A phenylalanine sits on one helix of our target, an M67 family metallopeptidase from Parasphingopyxis, with nonpolar neighbors beside it and charged residues farther out. The binder facing it is an 82-residue minibinder that approaches with two helices. All structures and binding effects here are computed, and none has been checked by experiment.

Target sequence: MKLNIARSAYDRVLDHCAATPAVEACGLLIGRSGHVERAVPTPNRARNPAIAFEIDPSALFAAIRDERAGKYRVLGHFHSHPGGEAQPSDRDREMALDVGRYWVIVVSGRMAAWQVVAPGQFAAVELCLASGGAEGQ

Starting binder: QTEEELDAEIDRLLDELERRMQAFRKFMERLREKMEPAPKPDSPGDGDPGAKRISDSGLDRLEHSMVRAFIKLYEALYRLPR

Modelled complex:
Amino acid sequence: MKLNIARSAYDRVLDHCAATPAVEACGLLIGRSGHVERAVPTPNRARNPAIAFEIDPSALFAAIRDERAGKYRVLGHFHSHPGGEAQPSDRDREMALDVGRYWVIVVSGRMAAWQVVAPGQFAAVELCLASGGAEGQ
Amino acid sequence: QTEEELDAEIDRLLDELERRMQAFRKFMERLREKMEPAPKPDSPGDGDPGAKRISDSGLDRLEHSMVRAFIKLYEALYRLPR
Repeated sequence: MKLNIARSAYDRVLDHCAATPAVEACGLLIGRSGHVERAVPTPNRARNPAIAFEIDPSALFAAIRDERAGKYRVLGHFHSHPGGEAQPSDRDREMALDVGRYWVIVVSGRMAAWQVVAPGQFAAVELCLASGGAEGQ
Repeated sequence: QTEEELDAEIDRLLDELERRMQAFRKFMERLREKMEPAPKPDSPGDGDPGAKRISDSGLDRLEHSMVRAFIKLYEALYRLPR
């Protein structure tokens, strides 16, 4: 099971998470069938953002409006675990209700990808960085 | 035109749905504030370290489920054939 991610989206995720290392940074992953084309950083709306994340629902509504003839969809989201592990926490499992969604978890500049296979259950996914997406680095 | 009228009605429904979701979240915020225990300097270690307020944890799960339902309904309505 694989998830491809464009270089620009990969870099965007890491940059956003690195900018706020004391909180669970988060955002949306947009693309099509097994391919993340874009990452959309969002504010973390959780009451305690150091130990939890909540994506602003208005960002989800905007992403749904931005879908064009089914070309791009919200594939899932990313969030960071400050000082934690790159695997789903107990809280992540309680919130993982949408089967098929990808969850990308970031720790200390590393990403691990997961897919919800049943409510509260994740399978590990091989995250593959697509070549040719990022500019001049 | 009938398609324009349908699109406008769907847009109004989507806007109303988003407003209701936000009102629900504000209500949940007020409810949590009423149920948050005041700091009690004379309370022995808060007295209940293992008795996390069930309403607080349950309220988080309820809010998550309800917001998810709002988003699913929004998505379904937006994708209605026109």

The phenylalanine is the target's F61. Mutations always belong to the binder, and each round is compared with the baseline, the best design so far.

## Round 1

We begin with R32A, R61Q, R68Y and Y74Q. Binder R32 lies against the like-charged target R47, and binder R61 grazes target E94. Binder R68 contacts target L97 and forms a salt bridge with D98, while binder Y74 rests on target F61 and I64 and hydrogen-bonds to R65.

Predicted binding is weaker, and the starting design remains the baseline. The variant has no reliable placement. Losing a salt bridge and an aromatic contact could both matter, but their effects cannot be separated.

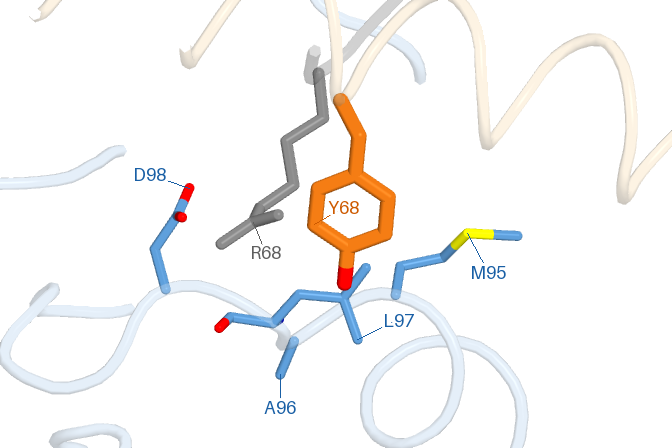
R68Y laid onto the earlier pose near target M95, L97 and D98, with the old side chain gray, the new one orange and target residues blue. Dashes in these pictures mark polar contacts in a single prediction; the text goes by what most predictions agree on, which may be fewer bonds.

## Round 2

R25Y replaces a helix 1 arginine that forms a salt bridge with target E54.

The variant is a better predicted binder and becomes the baseline. Y25 hydrogen-bonds to target E54 and lies against R45 and P57. Tyrosine probably suits this spot because it keeps a polar link while adding a broad packing surface. The gain comes despite lost salt bridges from binder D56 to target R47 and binder R79 to target E67.

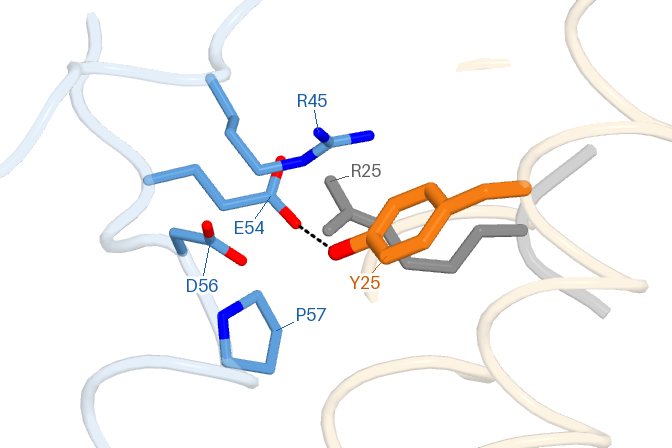
R25Y beside target R45, E54 and P57.

## Round 3

I71M changes a helix 2 residue that nestles against target L60 and F61.

This is expected to reduce affinity sharply, so I71 stays. No dependable pose emerges. Both side chains are nonpolar, which suggests that shape matters: compact, branched isoleucine may fit where a longer, more flexible methionine does not.

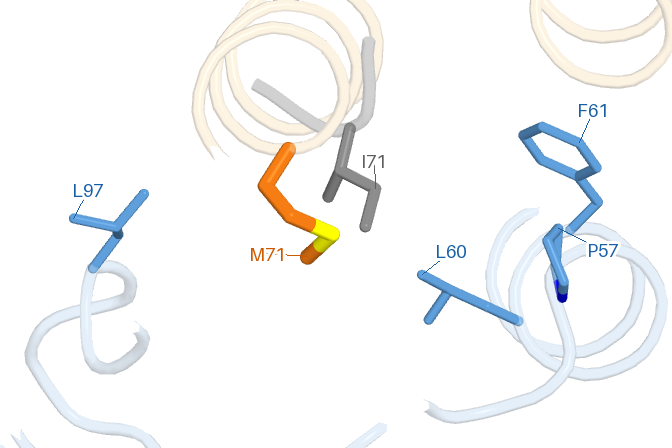
I71M with target P57, L60, F61 and L97.

## Round 4

Next come E18G and E36L. Binder E18 hydrogen-bonds to target S58 and leans on F61, whereas binder E36 is in a loop with no lasting target contact.

The pair gives a poorer predicted binder with an uncertain pose, and is dropped. Glycine removes the side chain and tends to loosen helices, making E18G the likelier cause, though it is not tested alone.

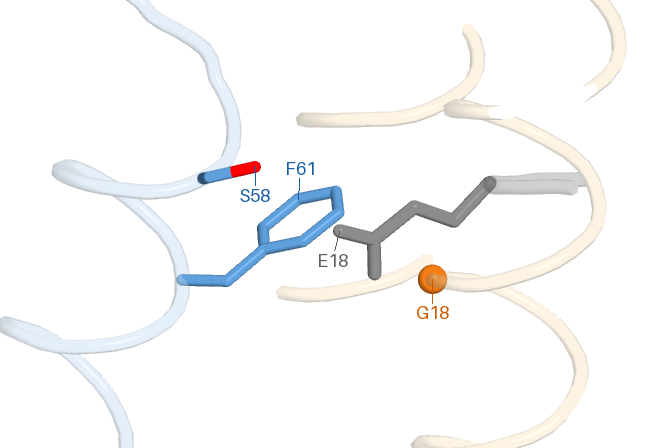
E18G near target S58 and F61.

## Round 5

This round combines R68M, Y74F, E75Q and R82T. Binder R68 touches target M95 and L97, and Y74 meets target F61, I64 and R65. Binder E75 contacts target I64 and pairs with R101, while binder R82 is near the like-charged target R68.

Predicted binding weakens, and the baseline holds. The complex cannot be modeled with confidence, so the cause stays unresolved among the four changes.

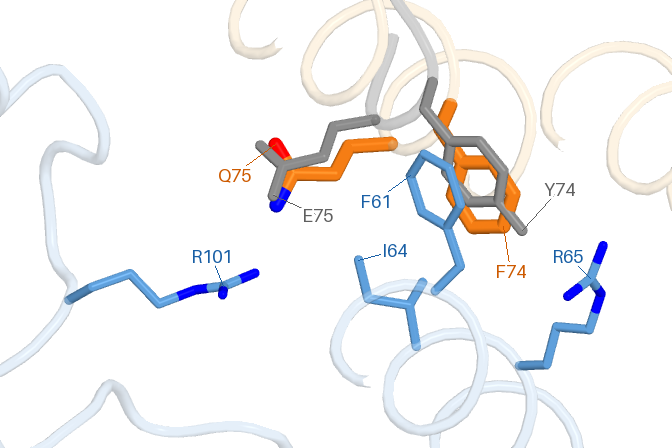
Y74F and E75Q with target F61, I64, R65 and R101.

## Round 6

G45Q, at a loop position without a steady target contact, accompanies I71M, at the isoleucine beside target L60 and F61.

The variant is expected to be a much weaker binder and is discarded. Its placement is again unclear. Because I71M alone behaves similarly, it could account for the whole loss.

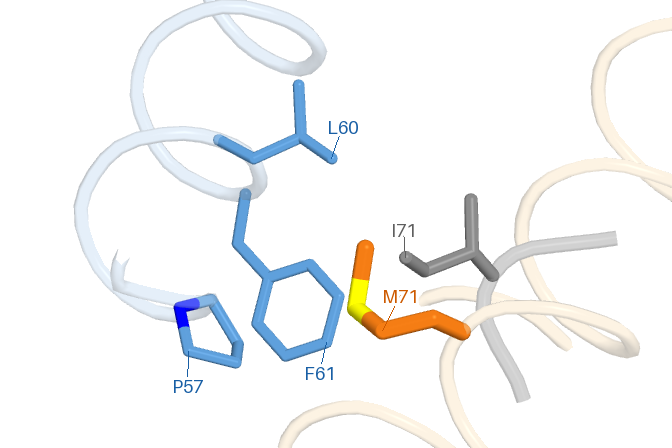
I71M beside target P57, L60 and F61.

## Round 7

M21V shortens a helix 1 side chain that touches target P57 and F61.

Predicted binding is essentially unchanged, and M21 is retained. Valine reaches the same target residues, suggesting some freedom in nonpolar size here. Elsewhere, gains and losses may offset each other: binder E18 acquires a salt bridge to target R65, for example, while binder D11 loses one to target R68.

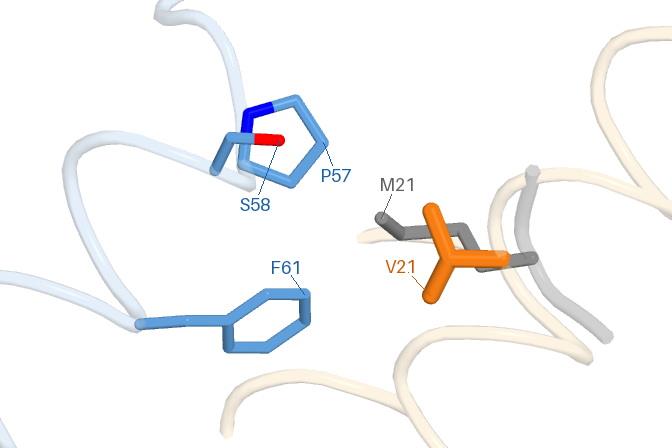
M21V with target P57, S58 and F61.

## Round 8

R32W and E75A arrive together. Binder R32 presses against target R47, positive charge beside positive charge. Binder E75 touches target I64 and forms a salt bridge with R101.

The pair is expected to enhance affinity greatly, giving a new baseline. W32 lies against target R47, and A75 touches target D98. The pose shifts: binder D7 and I10 now engage target R68, while binder E18 loses its hydrogen bond to target S58. Tryptophan plausibly replaces repulsion with an aromatic face suited to arginine, and alanine may allow a closer approach. Neither can take sole credit.

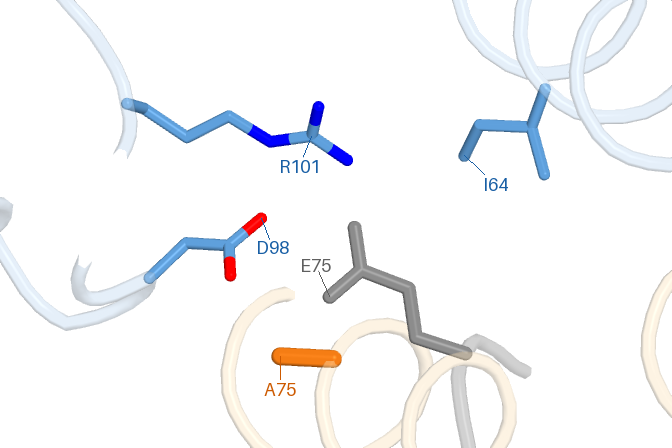
E75A among target I64, D98 and R101.

## Round 9

L14Y puts a larger, aromatic side chain in place of a leucine that contacts target F61.

Predicted binding is far weaker, so the baseline keeps leucine. Without a trustworthy pose, we can only suspect that the ring is hard to accommodate in this particular version of the binder.

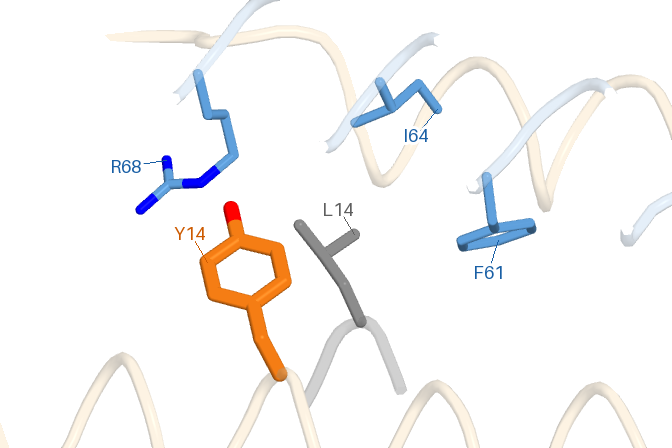
L14Y laid onto the earlier pose near target F61, I64 and R68.

## Round 10

Helix 1 receives D11L, L17I, Y25H and E29Q. Binder D11 pairs with target R68, L17 touches target F61, and Y25 contacts target R45, E54 and P57. Binder E29 has no consistent partner.

The result is a much poorer predicted binder, and nothing is carried forward. Its pose is unresolved. Disturbing several contacts along one helix may explain the loss, but no single mutation can be blamed.

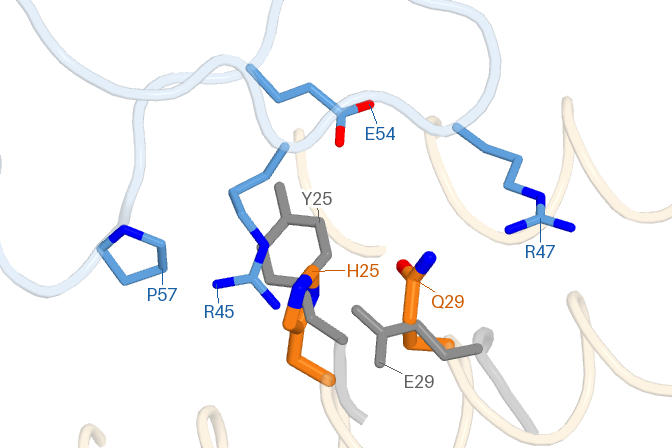
Y25H and E29Q laid onto the earlier pose near target R45, R47, E54 and P57.

## Round 11

L6R in helix 1 and S65G in helix 2 alter residues that make no steady contact with the target.

Predicted binding is stronger, and both join the baseline. Neither new residue engages the target. Binder I71 gains contact with target M95, and binder H64 loses contact with target R91. These changes do not clearly explain the improvement.

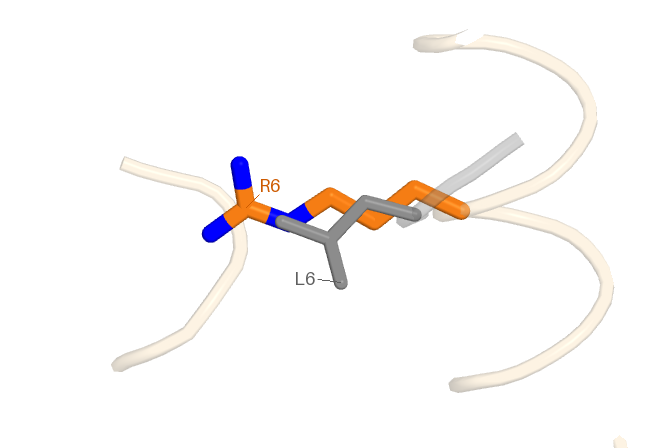
L6R, with no target residue close enough to be drawn.

## Round 12

L14Y is paired with Y78R. Binder L14 now touches target F61 and I64. Binder Y78 lies against target I64, E67 and R101, hydrogen-bonding to the latter two.

Expected affinity stays about level, and the baseline stands. Y14 fits against target F61, I64 and R68. Binder R78 forms a salt bridge with target D98 but sits near the positive R101. Gains and losses may cancel, and Y14 can evidently be accommodated in some sequences.

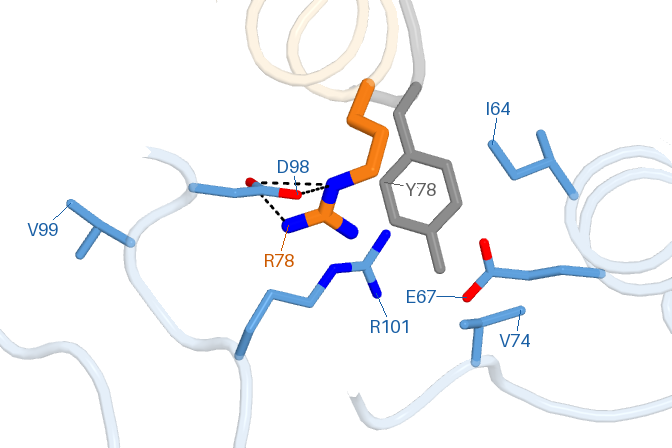
Y78R with target I64, E67, D98 and R101.

## Round 13

Here L14Y comes with G45D. The leucine contacts target F61 and I64, while the loop glycine has no stable partner.

This variant is expected to be a far weaker binder and is set aside. No convincing pose is found. Y14 may depend on its accompanying mutations, or losing glycine may strain the loop.

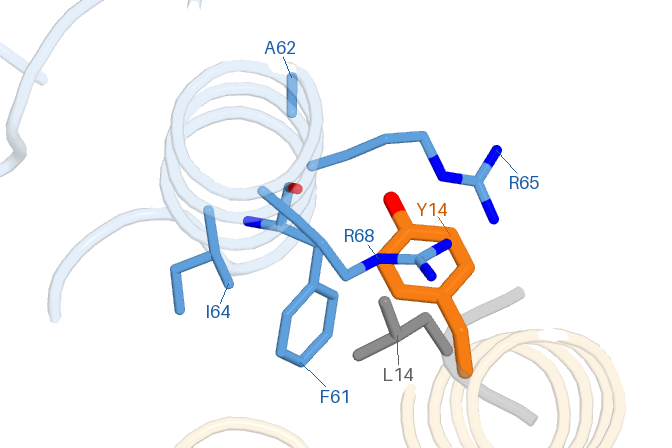
L14Y near target F61, I64, R65 and R68.

## Round 14

Q22L and D56L both introduce leucine. Binder Q22 hydrogen-bonds to target R45 and S58 and touches P57, while binder D56 only brushes target R47.

Predicted binding hardly moves, and neither mutation is kept. L22 preserves the contact with target P57 without the hydrogen bonds, and L56 has no steady partner. Those bonds may contribute little overall, since water competes for exposed polar groups.

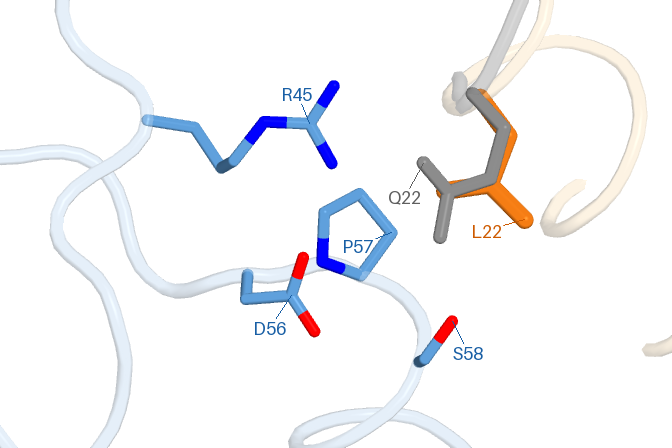
Q22L with target R45, P57 and S58.

## Round 15

L17K exchanges a leucine lying against target F61 for a lysine.

A large reduction in affinity is expected, so L17 remains. The model cannot place the variant reliably. Putting a charge into a nonpolar contact probably costs both packing and favorable interactions with water.

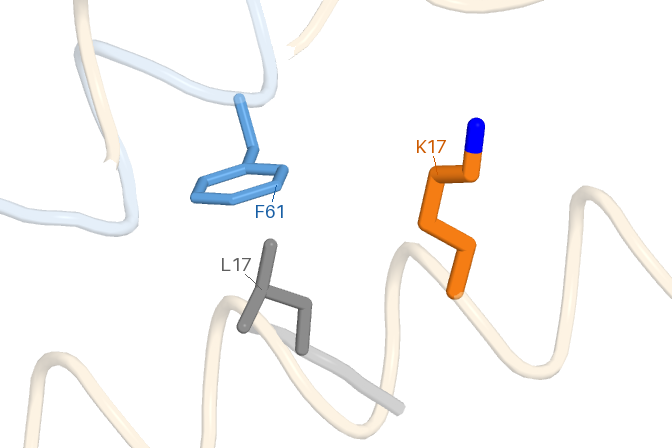
L17K laid onto the earlier pose beside target F61.

## Round 16

E18K is combined with R68Q. Binder E18 touches target F61 and pairs with R65. Binder R68 hydrogen-bonds to the backbone of target E94 and lies along M95 and L97.

Predicted binding is much weaker, leaving the baseline as it is. The pose is uncertain. Lysine may repel target R65, and glutamine may be too short to preserve arginine's contacts, but neither effect is isolated.

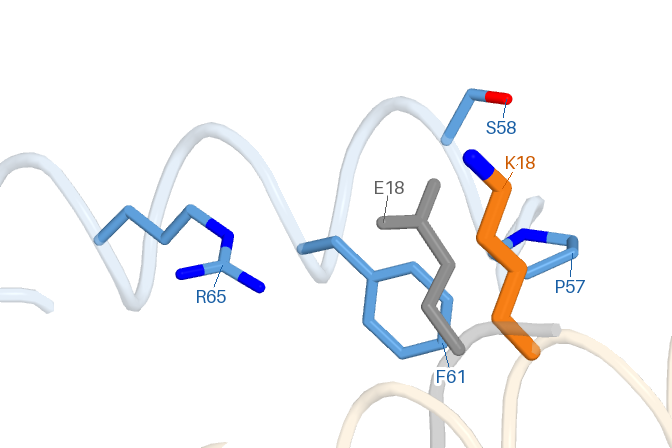
E18K near target S58, F61 and R65.

## Round 17

This round brings L14Y, E63R, Y74F and P81A. Binder L14 touches target F61 and I64, and Y74 touches target L60 and F61. Binder E63 forms a salt bridge with target R47 but lies against the like-charged E54. Binder P81 has no persistent contact.

The combination is a better predicted binder and becomes the baseline. Binder R63 pairs with target E54, hydrogen-bonds to the backbone of R45 and still touches R47, though it sits near the positive R91. Y14 extends to target R68, F74 adds target I64, and A81 just reaches target R68. Binder H64 also gains a hydrogen bond to target R91.

Better charge matching and fuller packing are plausible reasons, but credit belongs to the set. L14Y and Y74F both appear in weaker predicted binders too, so their value may depend on context.

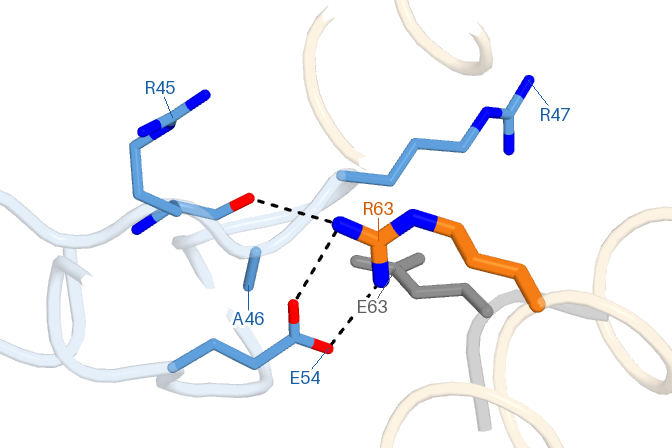
E63R with target R45, R47 and E54.

## What this target wants

The round 17 design is the best overall, with a confidently modeled interface and much stronger predicted binding than the start. It carries L6R, L14Y, R25Y, R32W, E63R, S65G, Y74F, E75A and P81A.

Final binder: QTEEERDAEIDRLYDELERRMQAFYKFMERLWEKMEPAPKPDSPGDGDPGAKRISDSGLDRLRHGMVRAFIKLFAALYRLAR

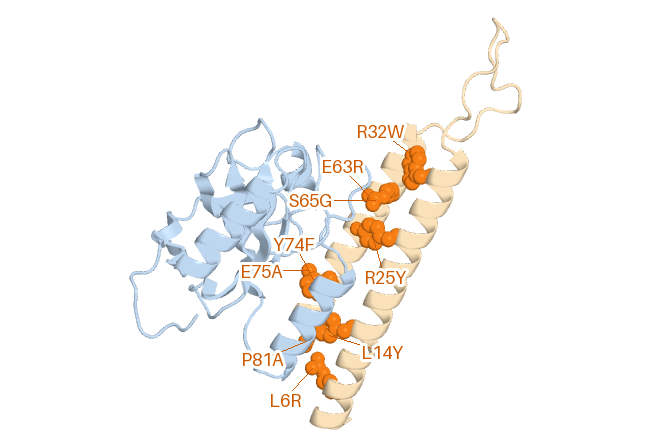
The final complex, with the target pale blue, the binder pale orange and side chains that differ from the start as orange spheres.

The predictions favor nonpolar cover for target P57, L60, F61 and I64, supplied by binder positions 14, 17, 21 and 74. Leucine suits 17, methionine or valine serves at 21, and tyrosine at 14 works only in some combinations. Binder I71, which ends up against target M95 and L97, is favored over methionine.

Around that center, the models favor aromatic side chains against arginines: binder Y25 by target R45 and, with less isolated evidence, binder W32 by target R47. The best design also matches charges, placing binder D7 and D11 at target R68, binder D15 and E18 at target R65, and binder R63 at target E54. Binder H64 and R68 hold the target's E94 and M95 region, and a small A75 sits by target D98.

The predictions argue against lysine at binder position 17, methionine at 71, and tyrosine at 14 as a lone change. More tentatively, they discourage removing or reversing the charge of binder E18 and replacing binder R68.